A nanobody against Immunity protein 51

The site on Immunity protein 51 from Actinokineospora iranica posed a problem of mixed chemistry. Its helices and neighbouring loops set acidic and basic side chains among alanines and leucines, so a binder had to cover nonpolar surface while accommodating charges of both signs. Every structure and binding outcome described here came from prediction, and none was measured.

Target sequence: MILNWPVLVFDFDLVPYVVHDQRYLVGIAESPETVDELVAVFDSEGNRFRVEFTGEIPGLIPEGGDAEELRGMVRQAVTRYPKEFTKVLQAAEIDTLPISDLVRLVCARIKV

Starting nanobody (VHH): EVQLVESGGGLVQAGGSLRLSCVASGIIFDDSVMAWYRQPPGNERDWVATIIRSSTIYADSVKGRFTVSRDNAKNTLYLQMNSLEPEDTATYYCWDLDSDIWGQGTLVTVSS

Folding the sequences together gives this model.
């Protein structure tokens, strides 16, 4: 499985982050405790990963699962943070875009 | 520098048609994610439609009446509006996802 940057990362509160390369990943995943707070990663083609230390640095490990889980996570994020997302993420977009396009849409609408 | 310029708005009778144009400069247009929004008088901006790659997604209120298309050679996004109703009265804006740039808008007034 080939990793396609950027990747969309969700923490345990479903706050999304856009991670553009390995250096940025190192910056947000500094320790095992920080990694435990990152609950999902989707690359730009919609493939799922998890963050895990492989030695001294964080890495993205391919993870099985249904890519459609992204839709649920995005819907929950909009519900939890409506002021941040209601103008820029529509239910019809979340429910009907191909997963890779949804990742790109969310990444573009998050200002990080 | 990204610029978007909408045109084609005007006064039209209910049941009529209009085609709006959004000419883009400064972007790679072929694979861009773009959207149409509208702002009814005295109200907030509402989503109308999104186009990404080969996908087009429409708000329920315009589905079947409005069609988004693009001409990559002219860097132009179109909104074909048919069967117009007075509630379609609004300033229409195009939006480019990657640059997060909006046009200045074009006013559509639908008379009963």
């Amino acid at each position: 499985m080939i990793l396609n940057w950027p990747v969309l990362v969700f923490d345990f509160d479903l706050v999304p982050y856009v991670v553009h390369d390995q250096r940025y990943l190192v910056g947000i995943a500094e320790s095992p405790e920080t990694v435990d707070e990152l609950v999902a990663v989707f690359d730009s083609e919609g493939n799922r990963f998890r963050v895990e230390f492989t030695g001294e640095i964080p890495g993205l490990i391919p993870e099985g699962g249904d890519a459609e889980e992204l839709r649920g996570m995005v819907r929950q994020a909009v519900t939890r943070y409506p002021k941040e997302f209601t103008k820029v993420l529509q239910a019809a977009e979340i429910d009907t875009l191909p997963i890779s396009d949804l990742v790109r849409l969310v990444c573009a609408r998050i200002k990080v | 520098e990204v610029q978007l310029v909408e045109s084609g708005g005007g006064l039209v009778q209910a049941g009529g048609s209009l085609r709006l144009s959004c000419v883009a400069s400064g972007i790679i247009f072929d694979d861009s994610v773009m959207a149409w929004y509208r702002q009814p008088p005295g109200n907030e901006r509402d989503w109308v439609a999104t186009i990404i790659r080969s996908s087009t997604i429409y708000a329920d209120s315009v589905k079947g009446r409005f069609t988004v298309s693009r001409d990559n050679a002219k860097n132009t996004l179109y909104l074909q509006m048919n069967s117009l109703e007075p509630e379609d009265t609004a300033t229409y804006y195009c939006w480019d996802l990657d640059s997060d740039i909006w046009g200045q808008g074009t006013l559509v007034t639908v008379s009963s």

Residues were numbered sequentially along each chain, without an antibody numbering scheme. Each mutant was made from the incumbent, the best design so far, and compared with it.

1. The change p.Arg53Thr shortened a CDR2 residue that formed a salt bridge with target Asp101 and a hydrogen bond to Ser100, close to the like charge of Arg104. Predicted affinity was far lower. The mutant could not be placed with confidence, probably because threonine lacked both the charge and the reach of arginine.

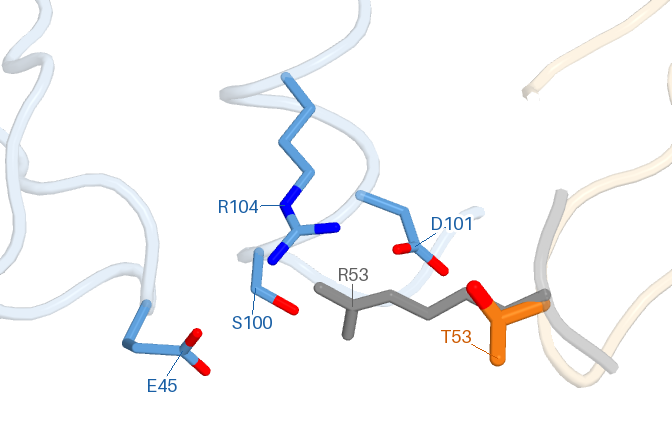
The p.Arg53Thr mutant laid onto the incumbent's pose, with the old side chain gray, the new one orange, and target Glu45, Ser100, Asp101 and Arg104 blue. Throughout, dashed lines are the polar contacts of just the one model drawn; a bond that most other predictions lack is treated as absent in the text.

2. In CDR3, p.Asp100Asn replaced the salt-bridge partner of target Lys111 with an amide. The mutant was much less likely to bind, by the model. No reliable complex emerged, and since the side chain kept nearly the same shape, the lost charge was the likely cause.

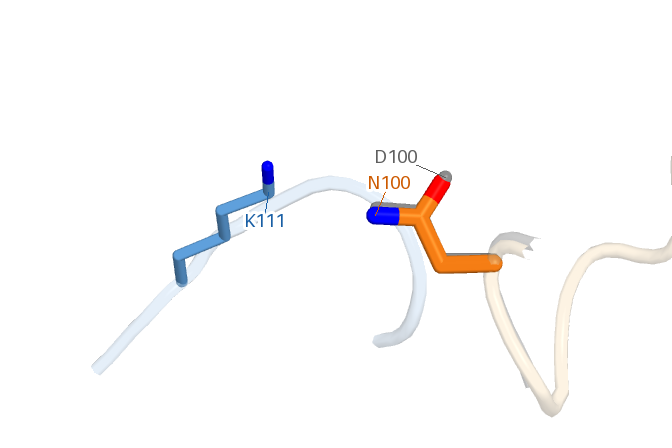
The p.Asp100Asn mutant overlaid on the incumbent's pose, beside target Lys111.

3. With p.Ile57Phe, an aromatic ring replaced a CDR2 side chain that rested against target Ala92, Thr96 and Leu97. This was a far poorer predicted binder. Its placement was uncertain, suggesting that the ring was too bulky for this patch.

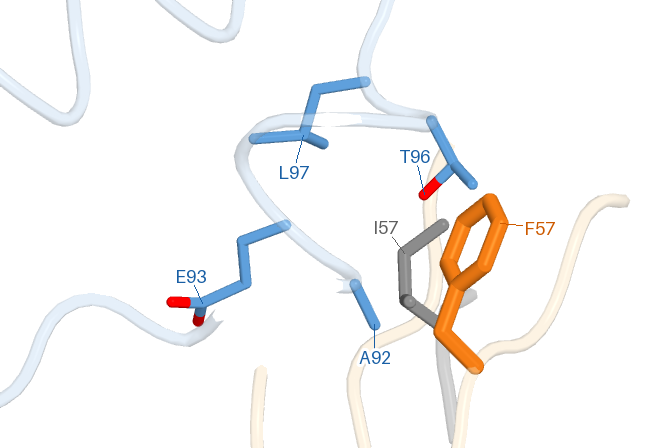
The change p.Ile57Phe with target Ala92, Glu93, Thr96 and Leu97.

4. The change p.Ile57Leu swapped the same isoleucine, over target Ala92, Thr96 and Leu97, for its isomer. The mutant was inferior by the score. It too lacked a dependable binding mode, which hinted that branching mattered here as well as volume.

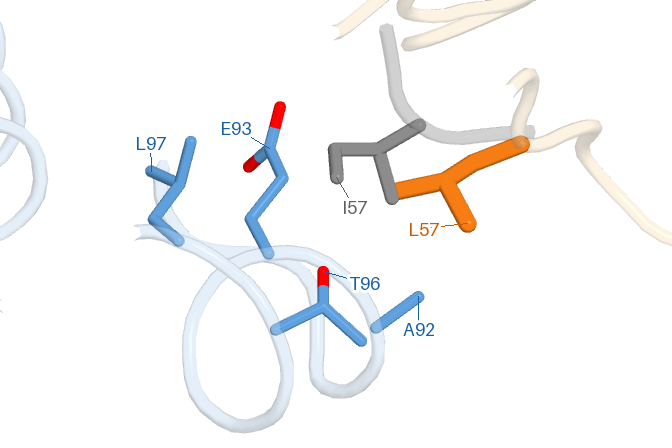
The change p.Ile57Leu with target Ala92, Glu93, Thr96 and Leu97.

5. Next, p.Ile57Asn put an amide in place of that contact with target Ala92, Thr96 and Leu97. It was predicted to be severely damaging. No convincing arrangement was found, and a polar group probably made a poor partner for the alanine and leucine.

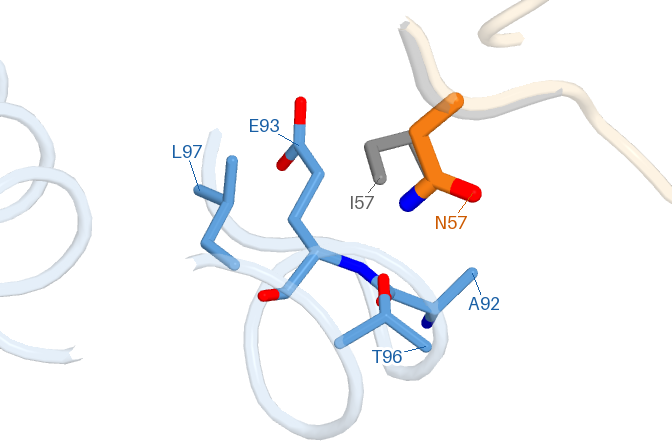
The p.Ile57Asn mutant laid onto the incumbent's pose, near target Ala92, Glu93, Thr96 and Leu97.

6. The change p.Asp100Trp exchanged the CDR3 acid paired with target Lys111 for a large aromatic residue. Predicted affinity was much lower, and the complex was poorly defined. Bulk may have contributed, but tryptophan and asparagine both removed the negative charge, the simplest explanation for the two results.

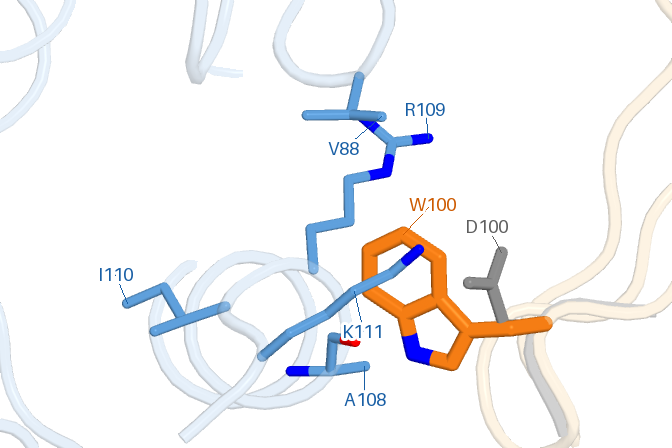
The p.Asp100Trp mutant overlaid on the incumbent's pose, with target Val88, Ala108, Arg109, Ile110 and Lys111.

7. The change p.Ser99Asn altered a CDR3 residue with no persistent target contact. The mutant was a better predicted binder and became the incumbent. Asn99 made no lasting contact either, but elsewhere binder Val33 now packed against target Arg104, binder Asp98 formed a salt bridge with that arginine, and binder Trp102 met target Lys87. An indirect effect on loop shape was a possible reason.

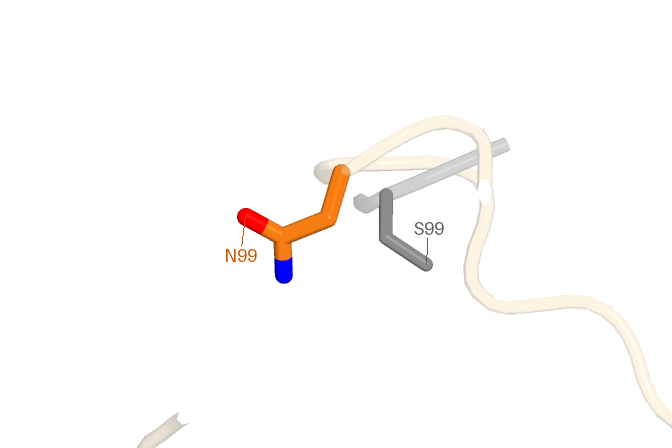
The change p.Ser99Asn, with no target residue close enough to draw.

8. In CDR2, p.Ile52Lys introduced a charge where isoleucine lay against target Leu97, Asp101, Arg104 and Leu105. By the model, the mutant was far less likely to bind. It had no trustworthy pose. Despite the nearby aspartate, burying a positive charge between leucines and beside an arginine was probably costly.

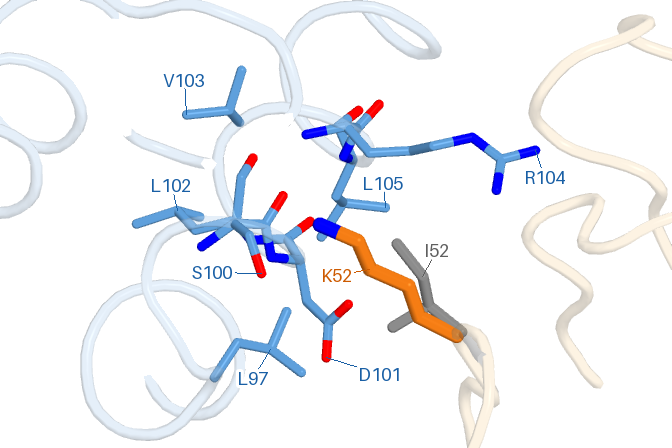
The p.Ile52Lys mutant laid onto the incumbent's pose, among target residues including Leu97, Asp101, Arg104 and Leu105.

9. The change p.Arg53Lys substituted one base for another at a position that now formed salt bridges with target Glu45 and Asp101 and a hydrogen bond to Ser100. The mutant was greatly inferior by the score. Lysine only grazed target Glu45, Asp101 and Arg104, and binder Ile52 lost its contact with that arginine. Together with the threonine result, this suggested a need for the reach and hydrogen-bonding pattern of arginine beyond charge alone.

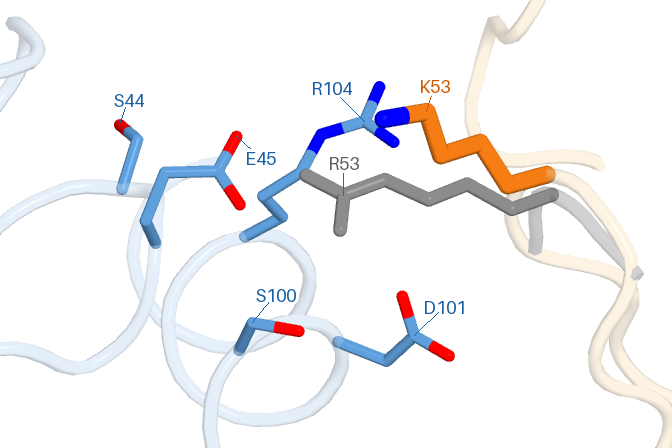
The change p.Arg53Lys with target Ser44, Glu45, Ser100, Asp101 and Arg104.

10. With p.Thr50Pro, proline replaced the CDR2 residue that hydrogen-bonded to target Glu93. This was predicted to be highly damaging. The nanobody's position became uncertain. Proline has neither a hydroxyl nor a backbone NH to donate, so it probably removed the bond and may also have distorted the backbone.

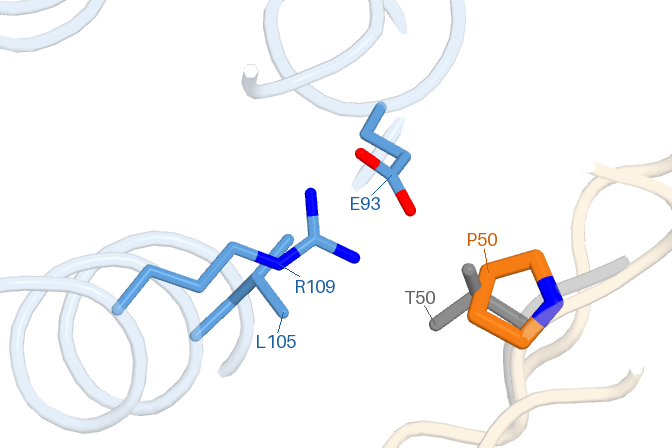
The p.Thr50Pro mutant overlaid on the incumbent's pose, with target Glu93, Leu105 and Arg109.

11. The change p.Leu97Ile moved the branch point of a binder CDR3 side chain that touched target Arg109. Predicted affinity was higher, and the change was carried forward alongside Asn99. Ile97 contacted both Ala108 and Arg109 of the target, while binder Trp95 regained contact with Arg109. The β-branched shape seemed to fit this end of the helix more closely.

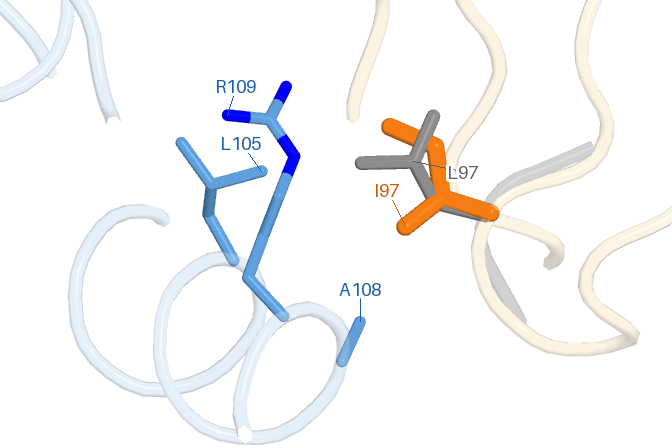
The change p.Leu97Ile with target Leu105, Ala108 and Arg109.

12. The change p.Ile52Arg placed a long basic side chain where isoleucine touched target Leu97, Asp101 and Leu105. The result was a much poorer predicted binder with no well-defined complex. As with lysine, the likely trouble was extra length and charge in a spot suited to compact nonpolar packing.

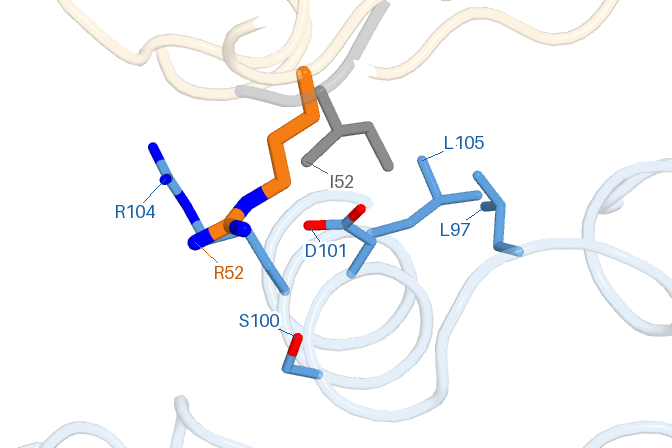
The p.Ile52Arg mutant laid onto the incumbent's pose, with target Leu97, Ser100, Asp101, Arg104 and Leu105.

13. In CDR3, p.Ile97Phe brought a ring to the position contacting target Ala108 and Arg109. By the score, the mutant was far inferior. Phe97 kept only the Arg109 contact, and binder Trp95 and Trp102 both came away from target Lys87. The larger side chain may have shifted the surrounding loop.

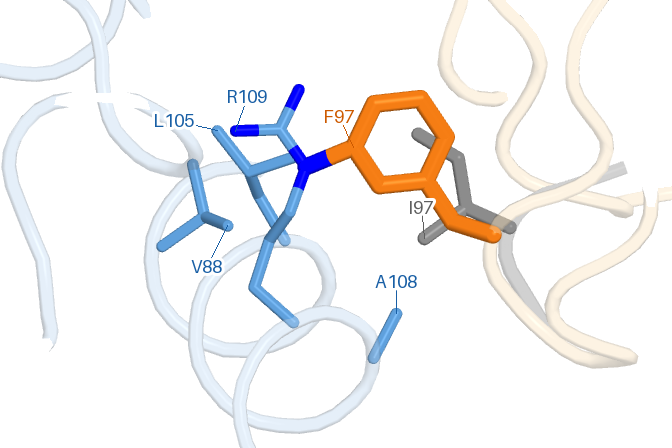
The change p.Ile97Phe with target Val88, Leu105, Ala108 and Arg109.

14. The change p.Ile97Trp replaced the same isoleucine, against target Ala108 and Arg109, with an indole-bearing residue. Predicted affinity was far lower. No reliable placement remained, consistent with too little room for aromatic residues here.

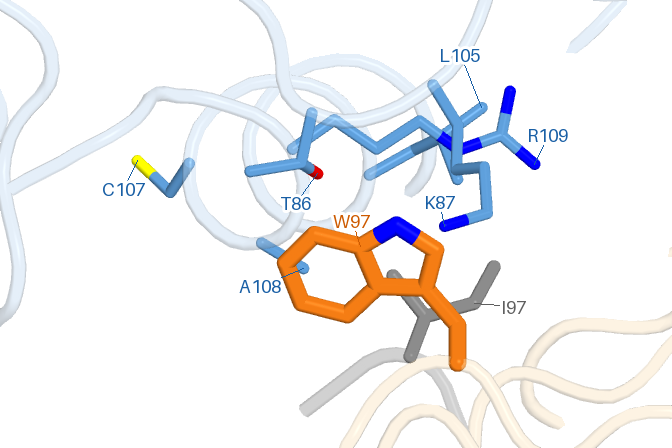
The change p.Ile97Trp among target residues including Lys87, Leu105, Ala108 and Arg109.

15. The change p.Ile57Val took one carbon from the CDR2 side chain then lying on target Ala92, Glu93 and Leu97. It was predicted to be advantageous, and the mutant became the incumbent. Valine kept those contacts, and binder Trp47 in the framework gained a hydrogen bond to target Glu93. Unlike phenylalanine, leucine or asparagine, valine preserved a nonpolar β-branch, and its smaller size perhaps allowed a closer approach.

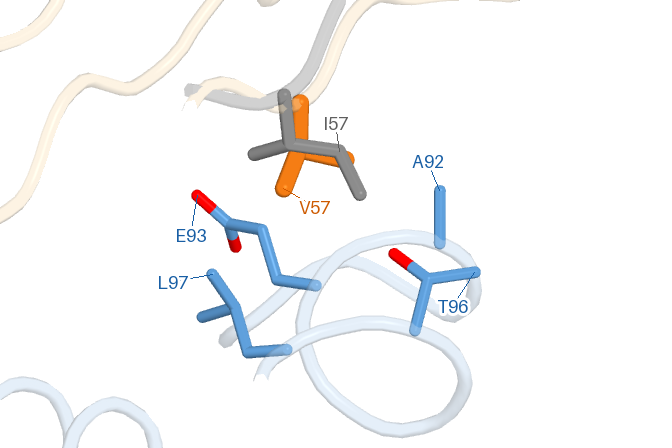
The change p.Ile57Val with target Ala92, Glu93, Thr96 and Leu97.

16. The change p.Ser54Glu added an acid at a CDR2 position with no consistent target contact. It was predicted to be tolerated, with essentially no difference, and the incumbent was retained. Glutamate also found no regular partner, which probably explained the neutral result.

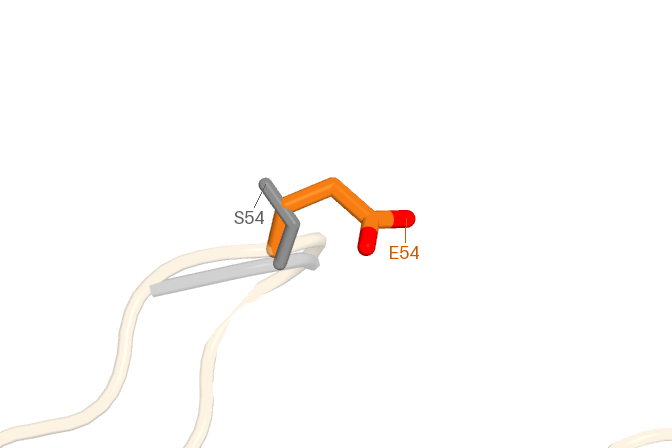
The change p.Ser54Glu, with no target residue near enough to draw.

The best design combined p.Ile57Val, p.Leu97Ile and p.Ser99Asn. It was a far better predicted binder than the starting nanobody, and its interface was modelled with confidence.

Final sequence: EVQLVESGGGLVQAGGSLRLSCVASGIIFDDSVMAWYRQPPGNERDWVATIIRSSTVYADSVKGRFTVSRDNAKNTLYLQMNSLEPEDTATYYCWDIDNDIWGQGTLVTVSS

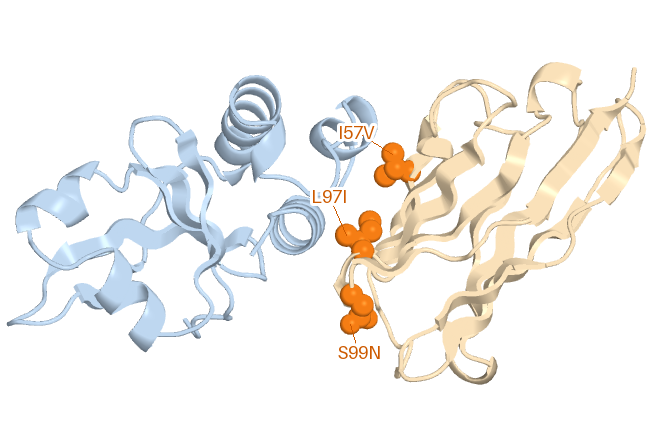
The whole final complex, with the target pale blue, the binder pale orange and the side chains that differ from the start as orange spheres.

The predictions favored compact, β-branched nonpolar residues against the target's helices. Binder Val57 covered target Ala92, Glu93 and Leu97, and binder Ile97 covered target Ala108 and Arg109. Binder Ile52, compared only with basic replacements, sat among target Leu97, Asp101, Arg104 and Leu105. Around these, they favored Thr50 as a hydrogen-bond partner for target Glu93, and Arg53 for target Ser100 and Asp101. In CDR3 they preferred Asn99, apparently for an indirect effect, and Asp100, although its salt bridge to target Lys111 was not among the final contacts.

Other support came from positions that were never varied, including binder Trp47 at target Glu93, binder Asp98 at target Arg104, and binder Tyr37, Trp95 and Trp102 around target Lys87. The changes to avoid, by the model, were aromatic residues at binder positions 57 and 97, leucine or asparagine at 57, a positive charge at 52, proline at 50, threonine or lysine at 53, and loss of the acid at 100.